# Antibody Fv edits against a rhodanese-like domain

This site mixes opposite charges with small nonpolar patches, mostly on helices. A binder has to accommodate arginines and carboxylates side by side, and burying either without a partner costs energy. The target is a rhodanese-like domain-containing protein from Gammaproteobacteria. All structures and outcomes here come from computation, not experiment.

Target: MSKYVFYIILEKLNIRFKQSMIKKLLFFVLCAMATTACAEQTSPQKTSVQTVQANEQGIWIDVRTADEYNNGHLPQAVNITHTQIAEQISQIAPDKNQAIHLYCQSGRRAEIARNVLLEMRYDNVTNHGGYADVLKNQAK

Starting Fv: VH: EVQLVESGGGLVQPGGSLRLSCAASGFTVSEYYMSWVRQAPGKGLEWVASIKPKYGDIDYADSVKGRFTISADTSKNTAYLQMNSLRAEDTAVYYCARYHLYLTGLELWGQGTLVTVSS VL: DIQMTQSPSSLSASVGDRVTITCRASQDVKIVLAWYQQKPGKAPKLLIYSYRNLQSGVPSRFSGSGSGTDFTLTISSLQPEDFATYYCQQAFSDSWTFGQGTKVEIK

The two are predicted to dock like this:
Amino acid sequence: MSKYVFYIILEKLNIRFKQSMIKKLLFFVLCAMATTACAEQTSPQKTSVQTVQANEQGIWIDVRTADEYNNGHLPQAVNITHTQIAEQISQIAPDKNQAIHLYCQSGRRAEIARNVLLEMRYDNVTNHGGYADVLKNQAK
Amino acid sequence: EVQLVESGGGLVQPGGSLRLSCAASGFTVSEYYMSWVRQAPGKGLEWVASIKPKYGDIDYADSVKGRFTISADTSKNTAYLQMNSLRAEDTAVYYCARYHLYLTGLELWGQGTLVTVSS
Amino acid sequence: DIQMTQSPSSLSASVGDRVTITCRASQDVKIVLAWYQQKPGKAPKLLIYSYRNLQSGVPSRFSGSGSGTDFTLTISSLQPEDFATYYCQQAFSDSWTFGQGTKVEIK
């Protein structure tokens, strides 16, 4: 187990884990989406933490444009464009070991976003490719 | 053997049309972001258009929007550039190139095909 | 569109010289900058990707550095086969742009 995982987790657990990192991440995500929340679609704020996918906890980020996102997106995904992700990621994933799941239309923008985050020393970032493929996997 | 071969260049009058082809071998075109890049005689490189055929993900340079259409035929493993309403400034060598997702760069290039737009 | 400006437009150098070429982006392109080499009558060839990484088969005398808007290609000891035109290119946005090119000529 790497020391940075231990260090990051202890700092966040210092918030007394009852407030859980997931709840704070969810809160930051909702705040960051306030303007795109024409997204009344944010109706899934209900304990959305339960929509985290089955095999690992993580933050899903749709790196497409706001228009693309508003036309259809994964319910648990927040929208941060690949051009803005460097500036906004720390507000929703302050821990550099947080699992981050990216998708876009075809994988290109998500790979750019992944490379940007890796350069910022996020060490658990996955590019899931295109929305259509990710949607099929979630629909099972 | 991985390669790209462009064809379809030639002489055309202003206002005319031409279709360029980029035949790929050694890999499946639909899985890659394929691009056209042009170079006017004695000038630098200018990106024209790109497509990832699997998703229909297409981008155009502003200089060609509305006049050029990029497409692909996966059964022929070939990308195309349909050029309409051609202008003298479209005169160039047109290269086909494959974008590499992880390199974020154009790592495979054809040898180019010359398009001349002149009366 | 993000404009890419290279300096100088051309230079003359001798074999063994250290050569530096700069590329400035009009907007922050993060790390998504590539360098290409083109010889007369040939297609461009990818040299450097993600501003600092050498493409497979590229000699170690080539290096890339920089940040966000300012990038540099360096050839530590120029060889005869390095006389060519060099282009930078951003692929950060959906509308890709190249620099105008830098021609490296024999002195």

H: and L: mark the binder's heavy and light chains, each numbered sequentially; target residues have no prefix. Each mutant is built on and compared with the baseline, the best design so far.

## H:Leu101Trp

Upon H:Leu101Trp, the complex is predicted to form less readily. The leucine in CDR-H3 lies against Arg108 and Glu111, whereas tryptophan leaves both for Tyr4. The indole may be too bulky for that spot.

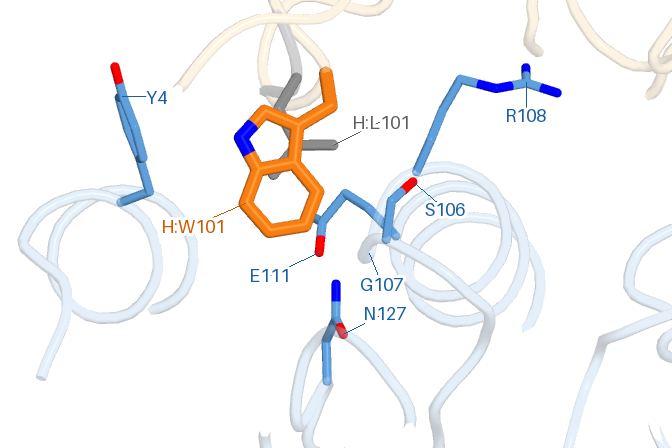
H:Leu101Trp near Tyr4, Arg108 and Glu111, with the old binder overlaid on the new pose (old side chain gray, new orange, target residues blue). In every panel, a dashed line is a polar contact in that particular model; only those that persist from model to model count as bonds in the text.

## H:Asp57Arg

Against the baseline, H:Asp57Arg loses heavily on predicted affinity. The CDR-H2 aspartate contacts Gln105 and hydrogen-bonds to Ser106. The mutant has no reliable pose, though a positive charge near Arg108 and Arg109 is plausibly repelled.

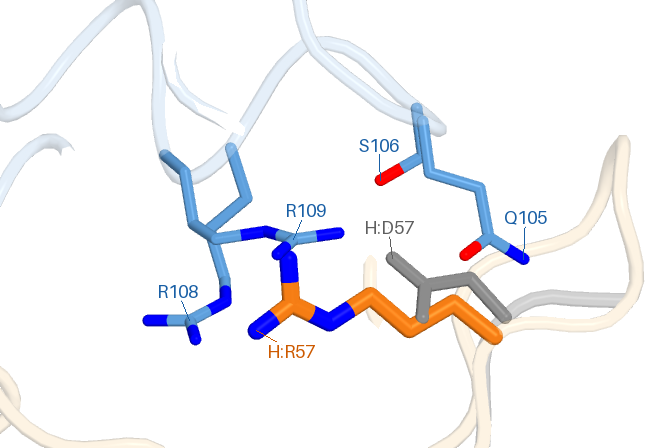
H:Asp57Arg, overlaid on the earlier pose, near Gln105, Ser106, Arg108 and Arg109.

## L:Lys30Leu and L:Trp96Tyr

With L:Lys30Leu and L:Trp96Tyr in place, modelled binding is much weaker. CDR-L1 loses its salt bridge to Glu87, and the leucine only grazes His82 and Val116. In CDR-L3, tyrosine meets Arg108 as tryptophan does. The pose shifts, and neither edit can be blamed alone.

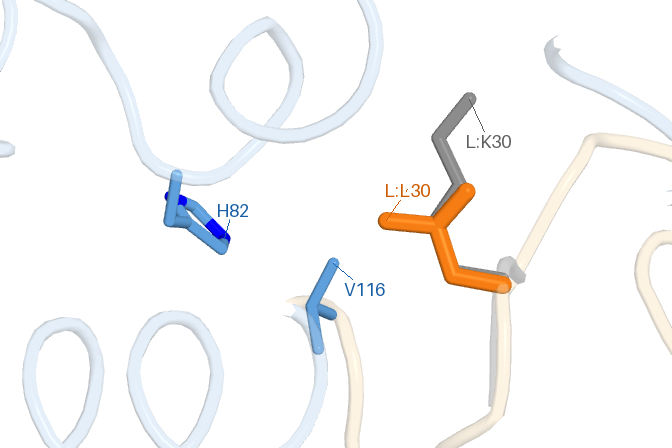
L:Lys30Leu near His82 and Val116, with the old binder overlaid on the new pose.

## H:Leu101Ile and L:Lys30Tyr

Predicted binding after H:Leu101Ile and L:Lys30Tyr remains comparable. Isoleucine keeps Arg108 but loses Glu111. Tyrosine gives up the Glu87 salt bridge and rests on Ala86 and Val116. In the shifted pose H:Asp59 pairs with Arg108, perhaps offsetting the losses. The starting design remains the baseline.

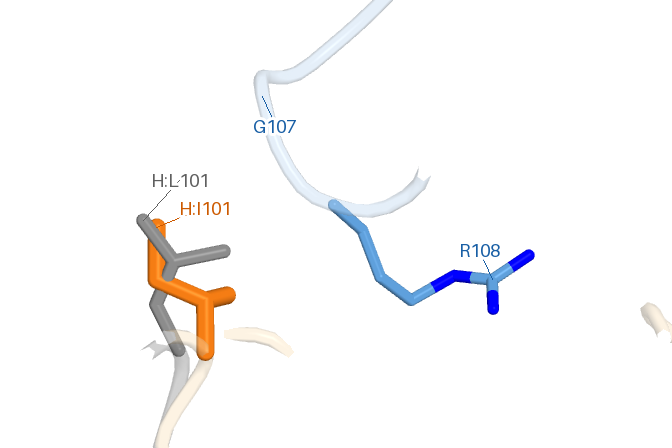
H:Leu101Ile near Gly107 and Arg108, with the old binder overlaid on the new pose.

## H:Leu101Phe and L:Phe92Leu

Upon H:Leu101Phe and L:Phe92Leu, the complex is expected to form less readily. The new phenylalanine retains Arg108 and Glu111 as the pose moves. In CDR-L3, leucine keeps Thr83 and the backbone hydrogen bond to His82 but no longer reaches Ile112. That lost nonpolar cover may contribute.

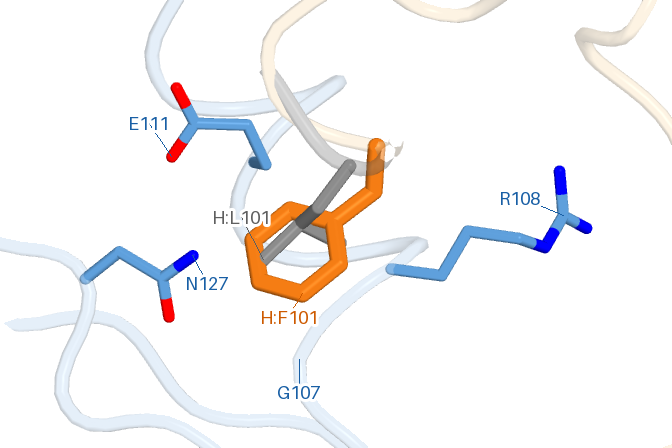
H:Leu101Phe near Arg108 and Glu111, with the old binder overlaid on the new pose.

## H:Tyr102Lys and H:Thr104Leu

The mutant with H:Tyr102Lys and H:Thr104Leu wins on predicted affinity. Tyrosine merely rests against Glu111, while lysine adds a salt bridge, despite the like charge of nearby Arg114. Threonine only brushes Ile112 and Asn115; the larger leucine settles against both, and against Glu111. Either CDR-H3 edit could help, and both enter the baseline.

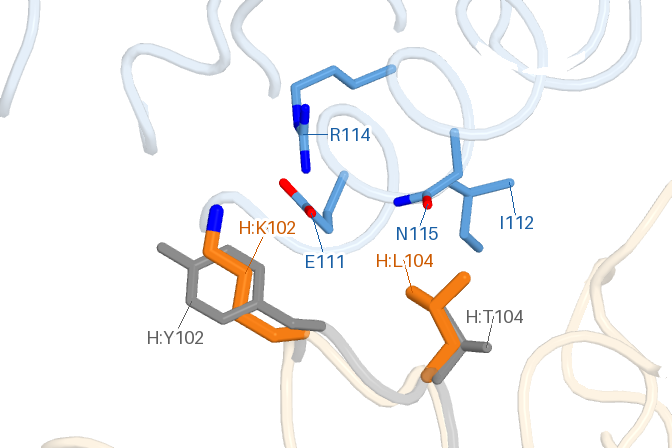
H:Tyr102Lys and H:Thr104Leu beside Glu111, Ile112, Arg114 and Asn115.

## H:Leu104Ile

With H:Leu104Ile in place, computed binding is about the same. Isoleucine holds Ile112 and Asn115 but drops Glu111. The pose shifts, trading some light-chain contacts for a salt bridge from H:Asp59 to Arg108. Either branching pattern seems acceptable, and leucine stays.

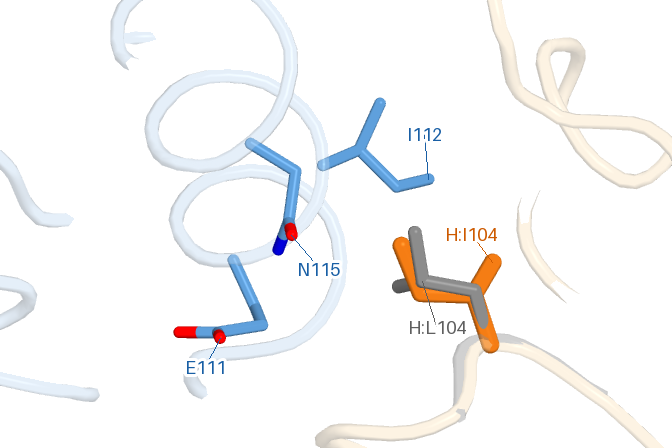
H:Leu104Ile near Glu111, Ile112 and Asn115, with the old binder overlaid on the new pose.

## H:Lys52Asp and H:Pro53His

Modelled binding after H:Lys52Asp and H:Pro53His improves. The lysine's hydrogen bond to the Ser106 backbone gives way to simple contact from aspartate, and neither residue at H:53 steadily touches the target. H:Tyr55 gains a backbone hydrogen bond to Gln105, while H:Tyr33 and L:Ala91 lose hydrogen bonds. A more negative CDR-H2 may suit nearby Arg108, or the loop may sit better without proline. Both edits are carried forward.

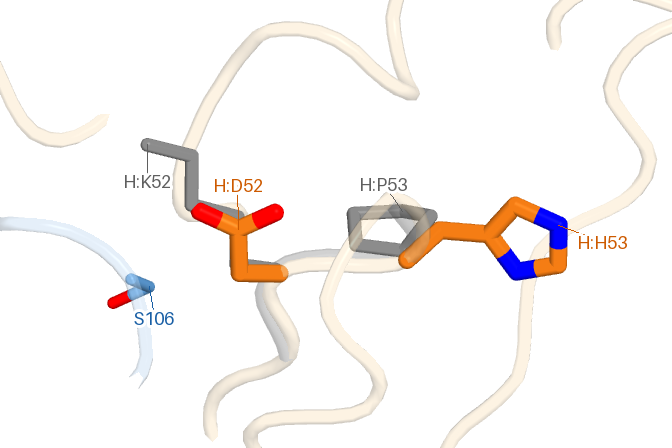
H:Lys52Asp and H:Pro53His, shown with Ser106.

## H:Tyr33Gln and H:Tyr55Asp

Upon H:Tyr33Gln and H:Tyr55Asp, predicted complex formation is less favorable. In CDR-H1, glutamine scarcely reaches Arg108, which the tyrosine ring lies against. Aspartate at H:55 touches only Gln105, losing Ser106 and the hydrogen bonds to Gln105 and Asp133. It may also repel Asp133, but the two edits' effects cannot be separated.

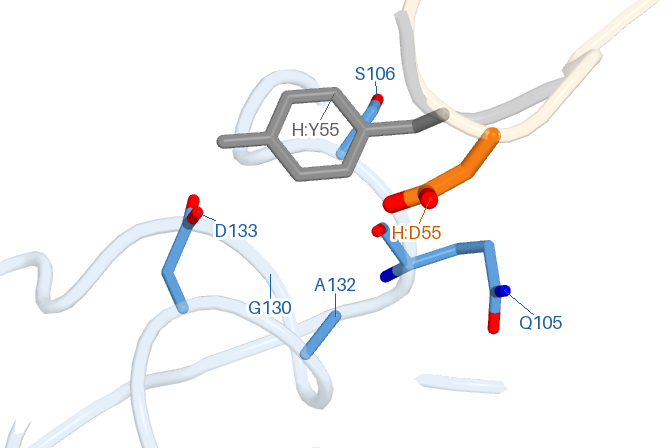
H:Tyr55Asp near Gln105, Ser106 and Asp133.

## H:Tyr55His and H:Leu101Phe

The mutant with H:Tyr55His and H:Leu101Phe ties the baseline on predicted affinity. Histidine preserves the hydrogen bonds to Gln105 and Asp133, suggesting that another polar ring can serve here. Phenylalanine touches Glu111 but not Arg108, and H:Lys102 loses its salt bridge. Neither edit is kept.

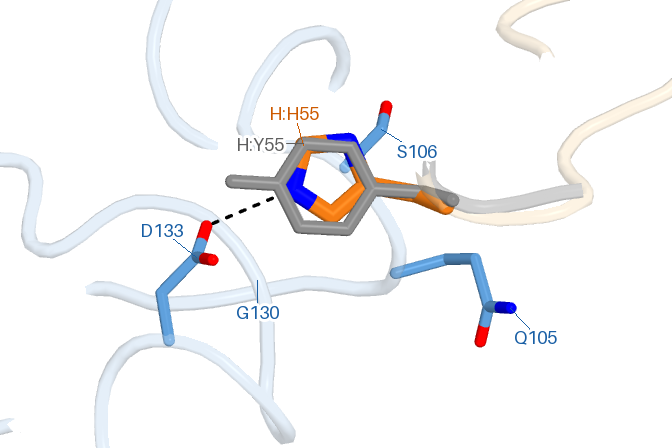
H:Tyr55His near Gln105, Ser106 and Asp133.

## H:Leu101Gln

With H:Leu101Gln in place, binding is predicted to be stronger. Glutamine keeps leucine's contacts with Arg108 and Glu111, adds Gly107, and hydrogen-bonds to the Arg108 backbone. H:Asp57 also leaves Gln105 for a salt bridge with Arg108. A slim amide apparently satisfies backbone that the Leu, Ile, Phe and Trp side chains do not. This becomes the baseline.

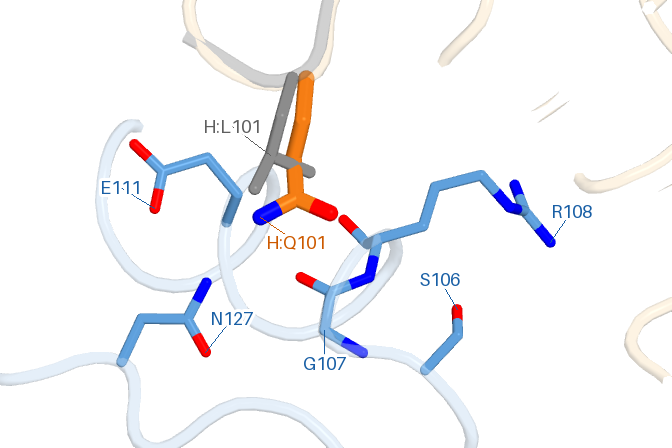
H:Leu101Gln beside Gly107, Arg108 and Glu111.

## H:Asp57Asn and H:Tyr99Asn

Computed binding after H:Asp57Asn and H:Tyr99Asn deteriorates sharply. In the baseline, the aspartate bonds to Ser106 and Arg108, and the CDR-H3 tyrosine lies against Arg108. The mutant cannot be placed reliably, so its contacts are unknown. Removing both a countercharge and a ring from this arginine is a plausible cause.

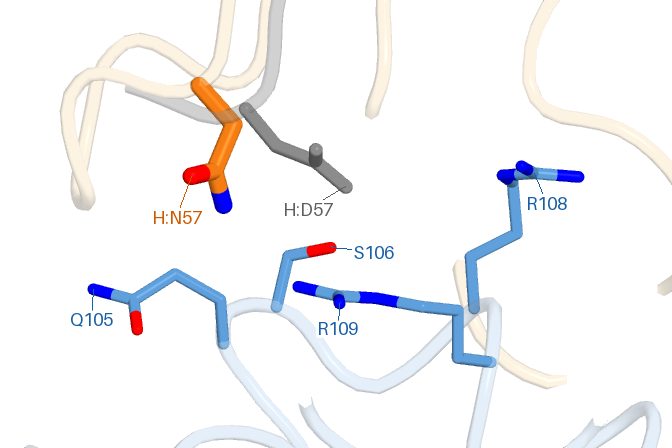
H:Asp57Asn near Ser106, Arg108 and Arg109.

## H:Tyr33Lys

Upon H:Tyr33Lys, the complex is predicted to form far less readily. Lysine still touches Arg108, but H:Asp57 and H:Asp59 lose their salt bridges to it, and H:Tyr55 loses its bond to Gln105. New light-chain contacts do not compensate. A cation beside Arg108 probably upsets the surrounding charge pairing.

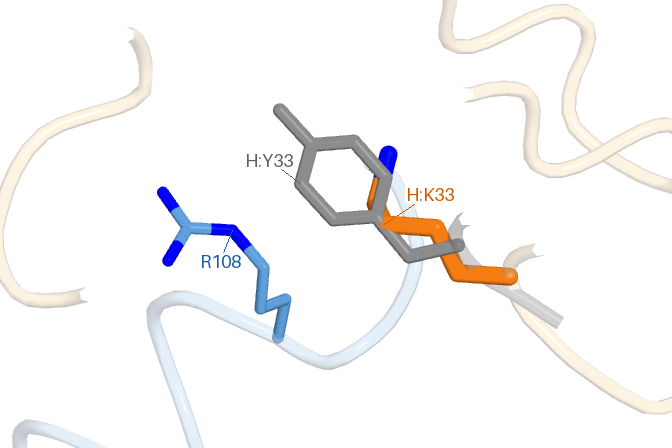
H:Tyr33Lys beside Arg108.

## H:Tyr99Asp

Against the baseline, H:Tyr99Asp loses by a wide margin on modelled affinity. Aspartate replaces ring contact with a salt bridge to Arg108, yet the bridges from H:Asp57 and H:Asp59 disappear, as does the H:Gln101 hydrogen bond. The ring may hold the arginine where those partners can reach it. A new salt bridge can cost more than it brings.

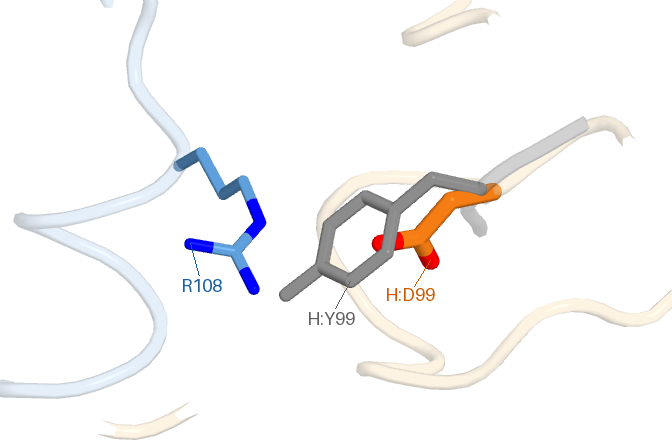
H:Tyr99Asp beside Arg108, with the old binder overlaid on the new pose.

## H:Leu104Trp and L:Tyr51Asp

With H:Leu104Trp and L:Tyr51Asp in place, expected binding is much weaker. Tryptophan retains leucine's contacts with Glu111, Ile112 and Asn115. In CDR-L2, aspartate loses tyrosine's hydrogen bond to Glu119 and finds no steady partner. H:Asp57 and H:Asp59 also release Arg108. Crowding by the indole or repulsion from Glu119 could be responsible.

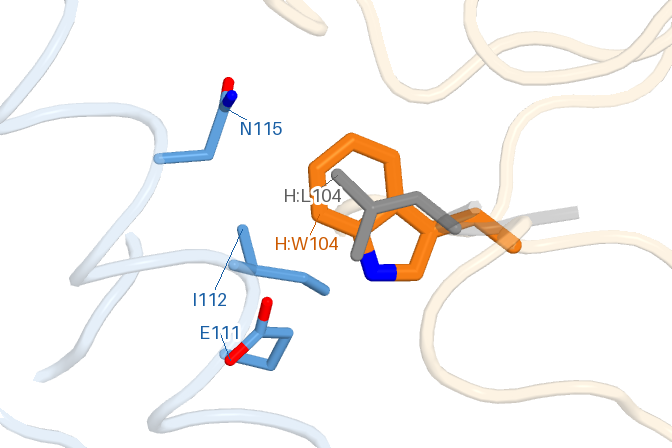
H:Leu104Trp beside Glu111, Ile112 and Asn115.

## H:Tyr33Asp and L:Phe92Leu

Predicted binding after H:Tyr33Asp and L:Phe92Leu deteriorates. Despite its opposite charge, aspartate makes only marginal contact with Arg108, and the H:Asp57 and H:Asp59 salt bridges are lost. Leucine again keeps His82 and Thr83 but misses Ile112. Both edits remove a ring from the interface, and either may matter.

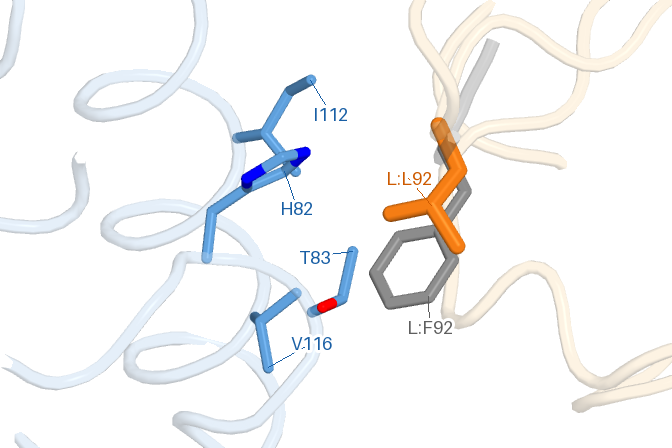
L:Phe92Leu near His82, Thr83 and Ile112.

## Final design

The best design carries H:Lys52Asp, H:Pro53His, H:Leu101Gln, H:Tyr102Lys and H:Thr104Leu. It is predicted to bind far better than the start, with a confidently modelled interface.

Final Fv: VH: EVQLVESGGGLVQPGGSLRLSCAASGFTVSEYYMSWVRQAPGKGLEWVASIDHKYGDIDYADSVKGRFTISADTSKNTAYLQMNSLRAEDTAVYYCARYHQKLLGLELWGQGTLVTVSS VL: DIQMTQSPSSLSASVGDRVTITCRASQDVKIVLAWYQQKPGKAPKLLIYSYRNLQSGVPSRFSGSGSGTDFTLTISSLQPEDFATYYCQQAFSDSWTFGQGTKVEIK

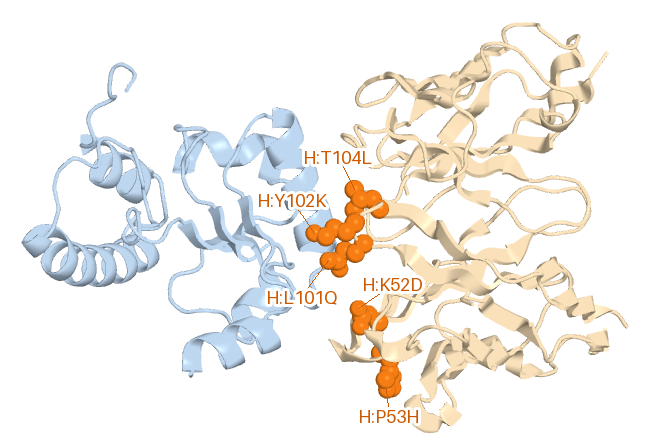
The final complex, with the target pale blue, the binder pale orange and side chains that differ from the start as orange spheres.

## What the target wants

The predictions favor an interface centered on Arg108, with rings at H:33 and H:99, carboxylates at H:57, H:59 and L:94, and glutamine at H:101 to bond its backbone.

Along the adjoining helix, they favor lysine at H:102 for Glu111, leucine or isoleucine at H:104 for Ile112 and Asn115, and phenylalanine at L:92 for Thr83 and Ile112. At the edges, a polar ring at H:55 serves Asp133, L:Tyr51 and L:Arg52 serve Glu119, and L:Lys30 pairs with Glu87, though that pairing may be replaceable. Much of this rests on paired edits or unedited contacts, so individual contributions are uncertain.

The predictions disfavor positive charge at H:33 or H:57, tryptophan at H:101, and trading the rings around Arg108 for small polar or acidic side chains. More tentatively, they disfavor carboxylates facing Asp133 or Glu119.